Researcher: The target is the addiction module toxin RelE from Bacteria candidate phyla, possibly just one domain: MADWKFIITSEAEADLDKLDEQIRQRILEKLKWFKENFDKIIPIPLGGEWKGFFKLRVGDWRIIYEIEILKKLITIHHIGRRDKIYKE

The starting minibinder is: EREREKREALRILQELFRSGSPEAREDLYAGVRENRETYEDMARSGRPRVSFNGEVFLALLESQ

The two are predicted to dock like this:
């Protein structure tokens, strides 16, 4: 598999801790799938204040991440509901 | 230096996505085309890391 590194920021960890158990498990399963399959999806870019970041969808929830291609590094920055996550 | 880095980044992405099925590769390129305007907006950013990614993803689309 690719030698890409995946990290989760302390802010994203706090986001995970706020979720109820069912949603948290769905997000964790999607993150596991993403790590195993990111070579099979297109990163969906964000605009506006989130320009430069990408999103991954899990039902009504979104995972915001960053890609540093030369470092082969993906950083998970935020996790939240679609109607709230793009706001402060 | 930046041009050399873009060529390396493009190679990295091409290697990453080369292992998929023909259908998965076609879906990938269609997805980049559907988001082309956003990648173009990234490429025009004054923030170097943002514009770098935009340019590399657009080059990926053009390199097929």

How does it sit?

Modeller: Every structure and binding outcome here is computed, not measured. The binder's first helix lies against target Trp4, Phe38, Asp39, Ile69 and Leu70. Its second meets target Ile42, Pro43, Pro45 and Phe54 and forms a salt bridge with Lys51. Its third also touches target Ile69 and Leu70, and hydrogen-bonds to the Ile67 backbone.

Researcher: Binder Tyr39 hydrogen-bonds to the target's Pro43 backbone and touches Pro45 and Phe54, while binder Phe57 rests on that same Pro43. Does changing tyrosine 39 to phenylalanine and phenylalanine 57 to methionine gain or lose affinity?

Modeller: Neither; predicted affinity is about unchanged, so the start remains our template, the design we build on. Phe39 keeps the ring contacts without the hydrogen bond, which seems dispensable here. Met57 only grazes target Pro43.

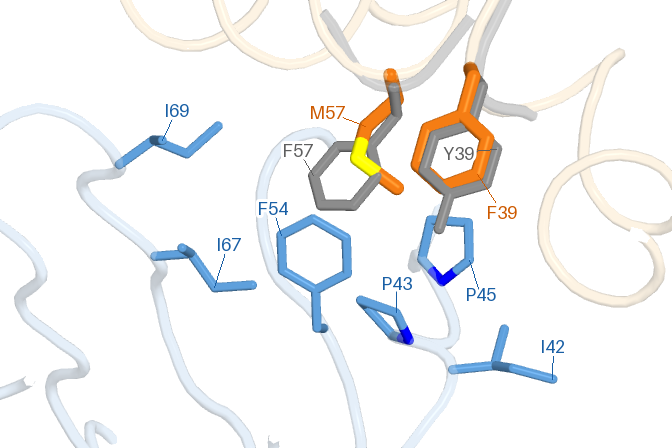
Tyrosine 39 to phenylalanine and phenylalanine 57 to methionine, with old side chains gray, new ones orange, and target residues including Pro43, Pro45 and Phe54 blue. Dashes in these pictures mark polar contacts in a single prediction; the text goes by what most predictions agree on, which may be fewer bonds.

Researcher: Binder Val50 lies against target Lys51 and Gly52. Describe binding with valine 50 to threonine.

Modeller: It is predicted to bind much as the template does, so valine stays. Threonine keeps both contacts, probably because its shape is similar.

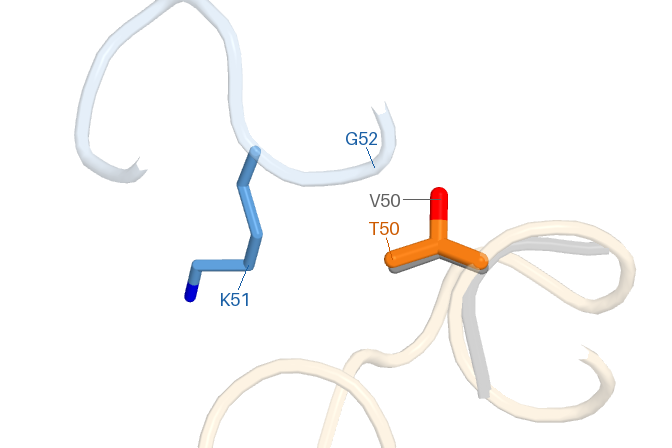
Valine 50 to threonine, beside target Lys51 and Gly52.

Researcher: Binder Phe17 touches target Asp39, and binder Asp27 has no lasting contact. Would you anticipate weaker binding from phenylalanine 17 to tyrosine with aspartate 27 to asparagine?

Modeller: No, better binding is expected, and this becomes the template. Tyr17 still touches target Asp39 and adds a hydrogen bond to the Ile41 backbone; Asn27 finds no steady partner. The new bond or the removed charge could help, but their effects aren't separated.

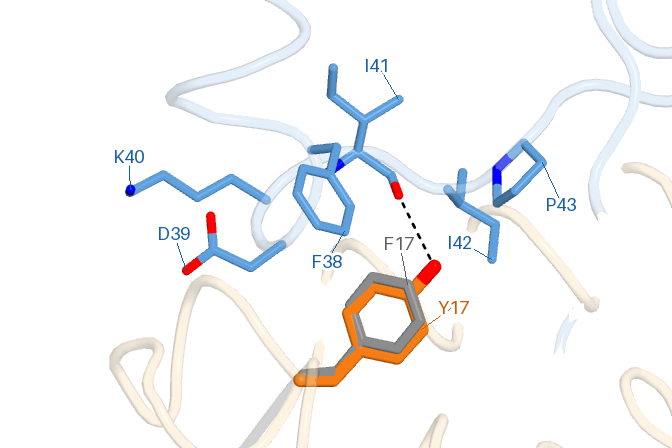
Phenylalanine 17 to tyrosine, near target Asp39 and Ile41.

Researcher: Binder Leu28 now contacts target Lys40, Ile41 and Ile42. Is the leucine 28 to valine variant worse?

Modeller: No, it's predicted to be better, and it is carried forward. Val28 touches only target Lys40. Binder Tyr17 loses its new hydrogen bond, and binder Val32 loses contact with target Ile42. These losses don't explain the improvement.

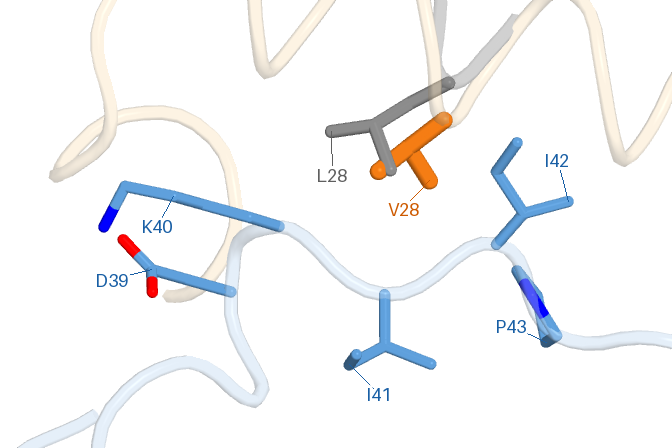
Leucine 28 to valine, with target Lys40, Ile41 and Ile42.

Researcher: Ser45, in a binder loop, just brushes target Lys51. Should serine 45 to phenylalanine go into affinity maturation?

Modeller: It's optional; modelled binding seems unaffected, and the template keeps serine. The ring likewise only skims target Lys51, so it probably buries little. Binder Arg47 loses a hydrogen bond to that lysine's backbone.

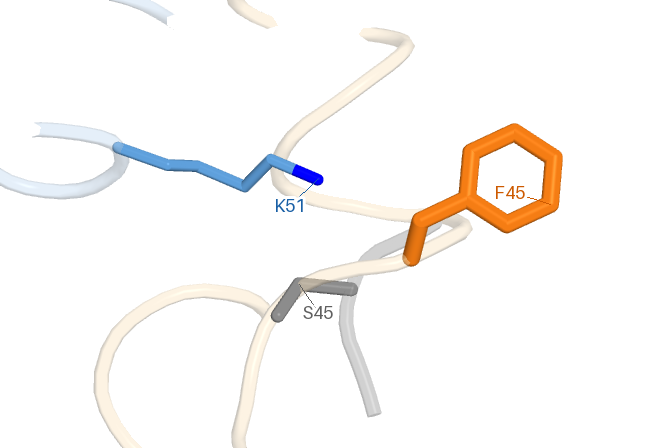
Serine 45 to phenylalanine, beside target Lys51.

Researcher: Binder Leu16 nestles against target Met1, Trp4, Phe38 and Asp39, and binder Arg49 forms salt bridges with target Glu66 and Glu68. Does leucine 16 to methionine with arginine 49 to isoleucine gain or lose affinity?

Modeller: It loses predicted affinity and is dropped. Ile49 cannot form the salt bridges, and Met16 misses target Met1. Binder Ile12 and Val28 part from target Trp4 and Lys40 respectively, though binder Tyr17 regains its hydrogen bond. Lost charge pairing, looser packing or both could be responsible.

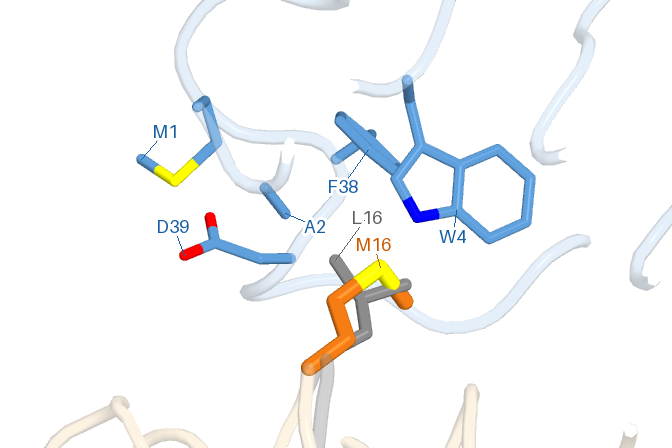
Leucine 16 to methionine, among target Met1, Trp4, Phe38 and Asp39.

Researcher: Binder Tyr17 leans on target Asp39. How does tyrosine 17 to lysine compare with the template?

Modeller: It is predicted to bind far more weakly, so tyrosine stays. Lys17 hydrogen-bonds to the backbones of target Phe38 and Ile41 but gives up the Asp39 packing, and binder Val28 leaves target Lys40. Backbone bonds apparently cannot make up for an aromatic ring here.

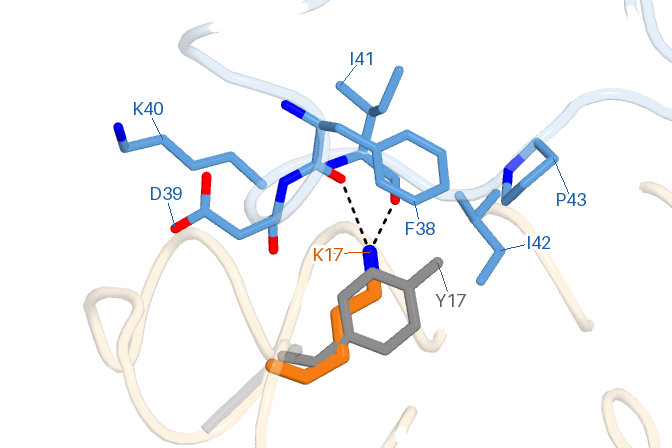
Tyrosine 17 to lysine, near target Phe38, Asp39 and Ile41.

Researcher: Binder Gly20, in a loop, hardly reaches target Asp39. Would you anticipate weaker binding from glycine 20 to tyrosine?

Modeller: No, comparable binding is anticipated, and the template stands. Tyr20 lies along target Asp39, Lys40 and Ile41 and hydrogen-bonds to the Phe38 and Ile41 backbones. Other contacts shift: target Ile42 gains partners, while binder Tyr17 loses its packing and binder Tyr39 its hydrogen bond. The gains and losses may cancel.

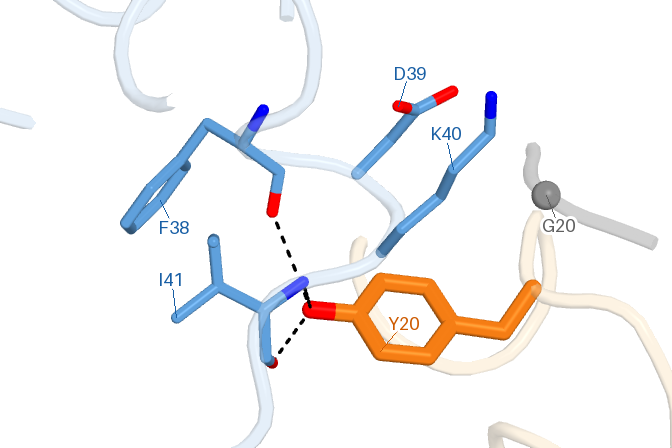
Glycine 20 to tyrosine, alongside target Phe38 through Ile41.

Researcher: Binder Ala9 sits against target Ile69 and Leu70, and binder Tyr39 engages target Pro43, Pro45 and Phe54. Is alanine 9 to phenylalanine with tyrosine 39 to glutamine worse?

Modeller: Yes, far worse in the prediction, and it is discarded. Its placement is too uncertain to read contacts from. A ring may crowd position 9, or be missed at 39, but neither replacement is isolated.

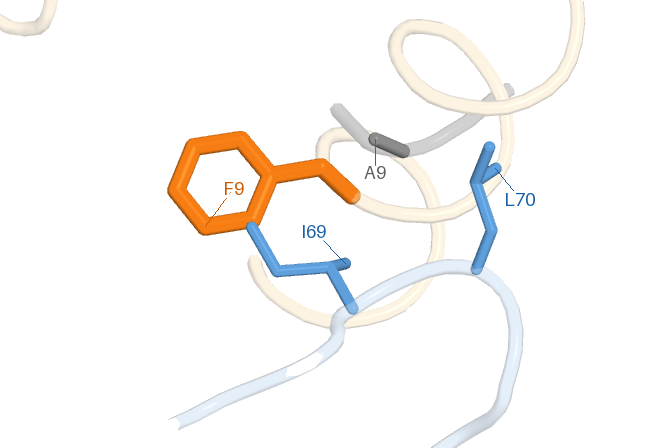
Alanine 9 to phenylalanine, with the variant laid onto the template's pose beside target Ile69 and Leu70.

Researcher: Binder Arg49 pairs with target Glu66 and Glu68. Does arginine 49 to lysine belong in affinity maturation?

Modeller: It's optional; computed binding is about the same, so arginine remains. Lysine keeps both salt bridges, suggesting that either positive side chain suits this acidic patch.

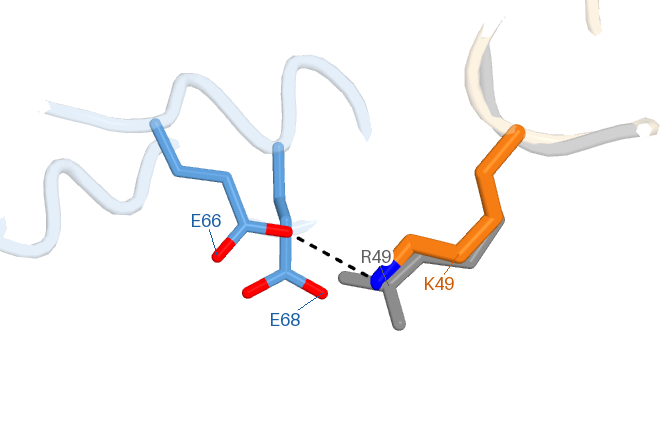
Arginine 49 to lysine, with target Glu66 and Glu68.

Researcher: Binder Ser19 lightly touches target Met1 and Asp39. Does serine 19 to histidine gain or lose affinity?

Modeller: Neither, by the prediction, and serine is kept. His19 makes only a glancing contact with target Asp39, probably too little to matter.

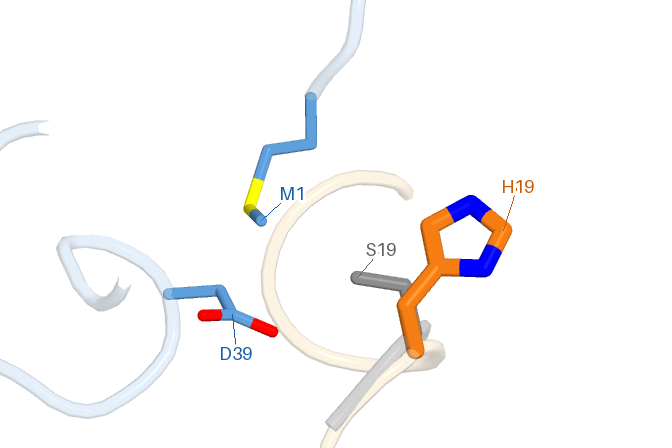
Serine 19 to histidine, near target Met1 and Asp39.

Researcher: Describe binding with leucine 16 to isoleucine, where the binder's leucine meets target Met1, Trp4, Phe38 and Asp39.

Modeller: Modelled binding is weaker, so leucine stays. Ile16 misses target Phe38, and binder Ile12 loses target Trp4. Branching closer to the backbone probably fits this aromatic patch less well.

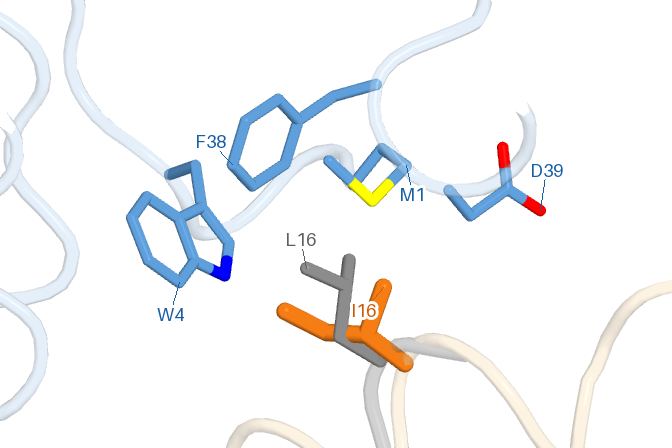
Leucine 16 to isoleucine, among target Met1, Trp4, Phe38 and Asp39.

Researcher: Binder Ala9 contacts target Ile69 and Leu70, while binder Ser45 grazes target Lys51. Would you expect weaker binding from alanine 9 to glutamate with serine 45 to alanine?

Modeller: Yes, far weaker binding is expected, and neither is kept. Both positions retain their contacts, but binder Phe52 loses target Leu70. A larger, charged residue against hydrophobic side chains is the likelier cause, though the pairing leaves that unproven.

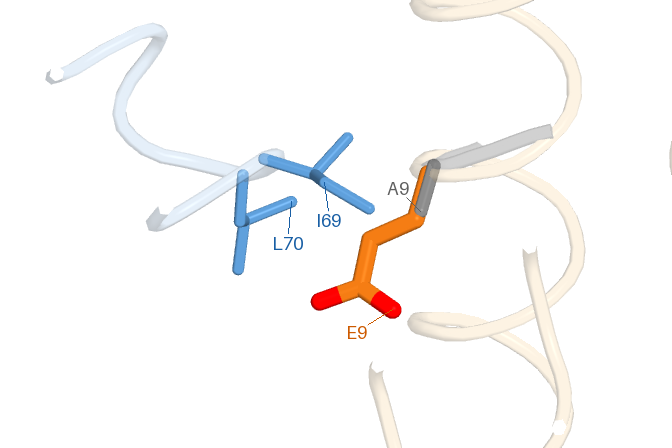
Alanine 9 to glutamate, beside target Ile69 and Leu70.

Researcher: Val32, in the binder's second helix, rests on target Pro43. Is valine 32 to isoleucine worse?

Modeller: No, predicted binding is better, and this becomes the template. Ile32 touches the same proline. No new partner explains the gain, though the extra carbon may fill the space more snugly.

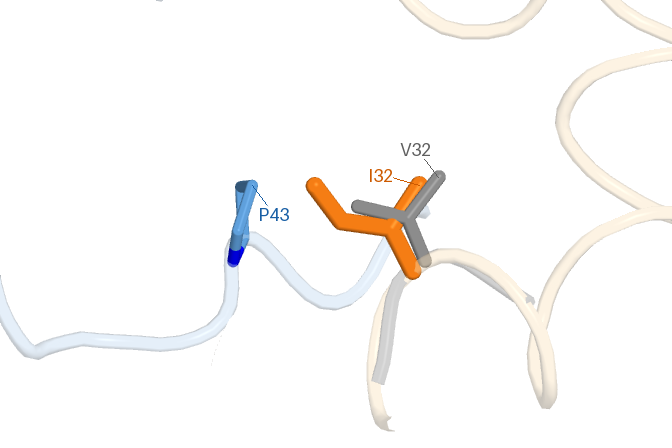
Valine 32 to isoleucine, with target Pro43.

Researcher: Binder Tyr17 touches target Asp39, and binder Tyr39 still engages target Pro43, Pro45 and Phe54. Should tyrosine 17 to tryptophan with tyrosine 39 to phenylalanine go into affinity maturation?

Modeller: They're optional; predicted binding hardly moves, so both tyrosines stay. Trp17 lies against target Asp39 and Pro43 and hydrogen-bonds to the Asp39 backbone. Phe39 keeps its packing without the hydrogen bond, and binder Leu16 loses target Met1. Keeping rings at both positions may be enough.

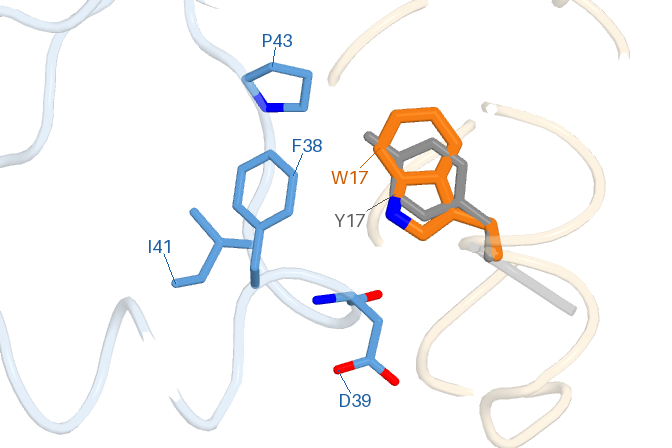
Tyrosine 17 to tryptophan, near target Asp39 and Pro43.

Researcher: Binder Glu8 touches target Leu70, and binder Leu16 meets target Met1, Trp4, Phe38 and Asp39. Does glutamate 8 to leucine with leucine 16 to proline gain or lose affinity?

Modeller: It loses a great deal of predicted affinity and is dropped. Leu8 keeps target Leu70, but Pro16 retains only target Asp39. Binder Ile12 loses target Trp4, and contacts rearrange around target Ile42, Pro43 and Phe54. Proline plausibly distorts the helix and strips away packing, although its effect isn't isolated.

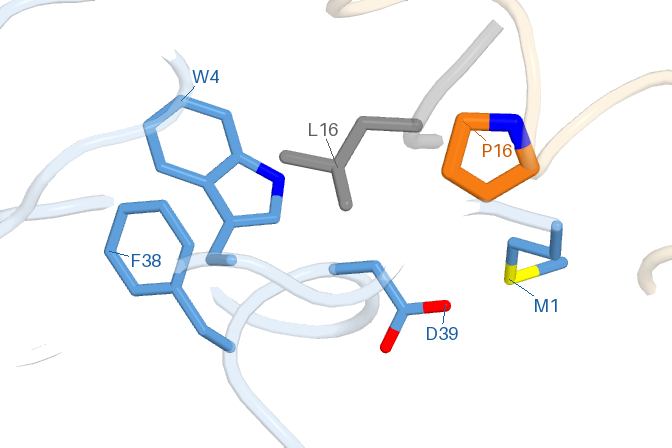
Leucine 16 to proline, with target Met1, Trp4, Phe38 and Asp39.

Researcher: Which design comes out best?

Modeller: The one combining phenylalanine 17 to tyrosine, aspartate 27 to asparagine, leucine 28 to valine and valine 32 to isoleucine. It is predicted to bind far better than the start, with a confidently modelled interface: EREREKREALRILQELYRSGSPEARENVYAGIRENRETYEDMARSGRPRVSFNGEVFLALLESQ

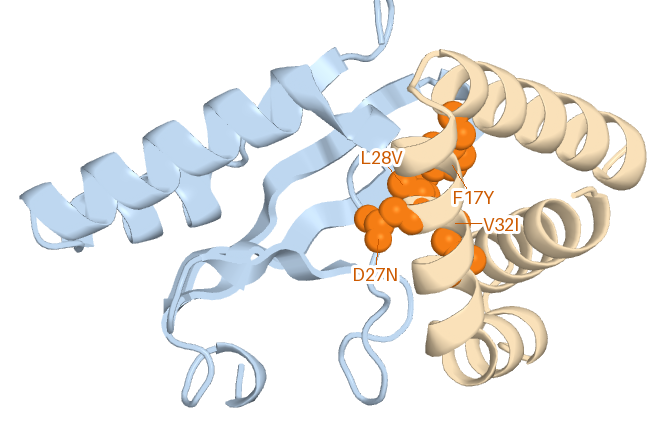
The whole final complex, with the target pale blue, the binder pale orange and side chains that differ from the start as orange spheres.

Researcher: What does this target want from a binder?

Modeller: The predictions favor closely fitted hydrophobic packing. On the first helix, that means small Ala9 against target Ile69 and Leu70, Leu16 against target Trp4 and Phe38, and an aromatic residue at 17 beside target Asp39. On the second, they favor Val28 by target Lys40, Ile32 on target Pro43, and a ring at 39 over target Pro45 and Phe54. On the third, arginine or lysine at 49 complements target Glu66 and Glu68. Binder Ile12, Phe52, Asn53 and Val56 also line the interface but are untested.

The predictions disfavor isoleucine at 16 and lysine at 17. Paired replacements suggest, less certainly, avoiding bulk or charge at 9, methionine or proline at 16, glutamine at 39 and loss of the positive charge at 49. Extra hydrogen bonds alone don't reliably improve predicted binding; side-chain fit seems to matter more.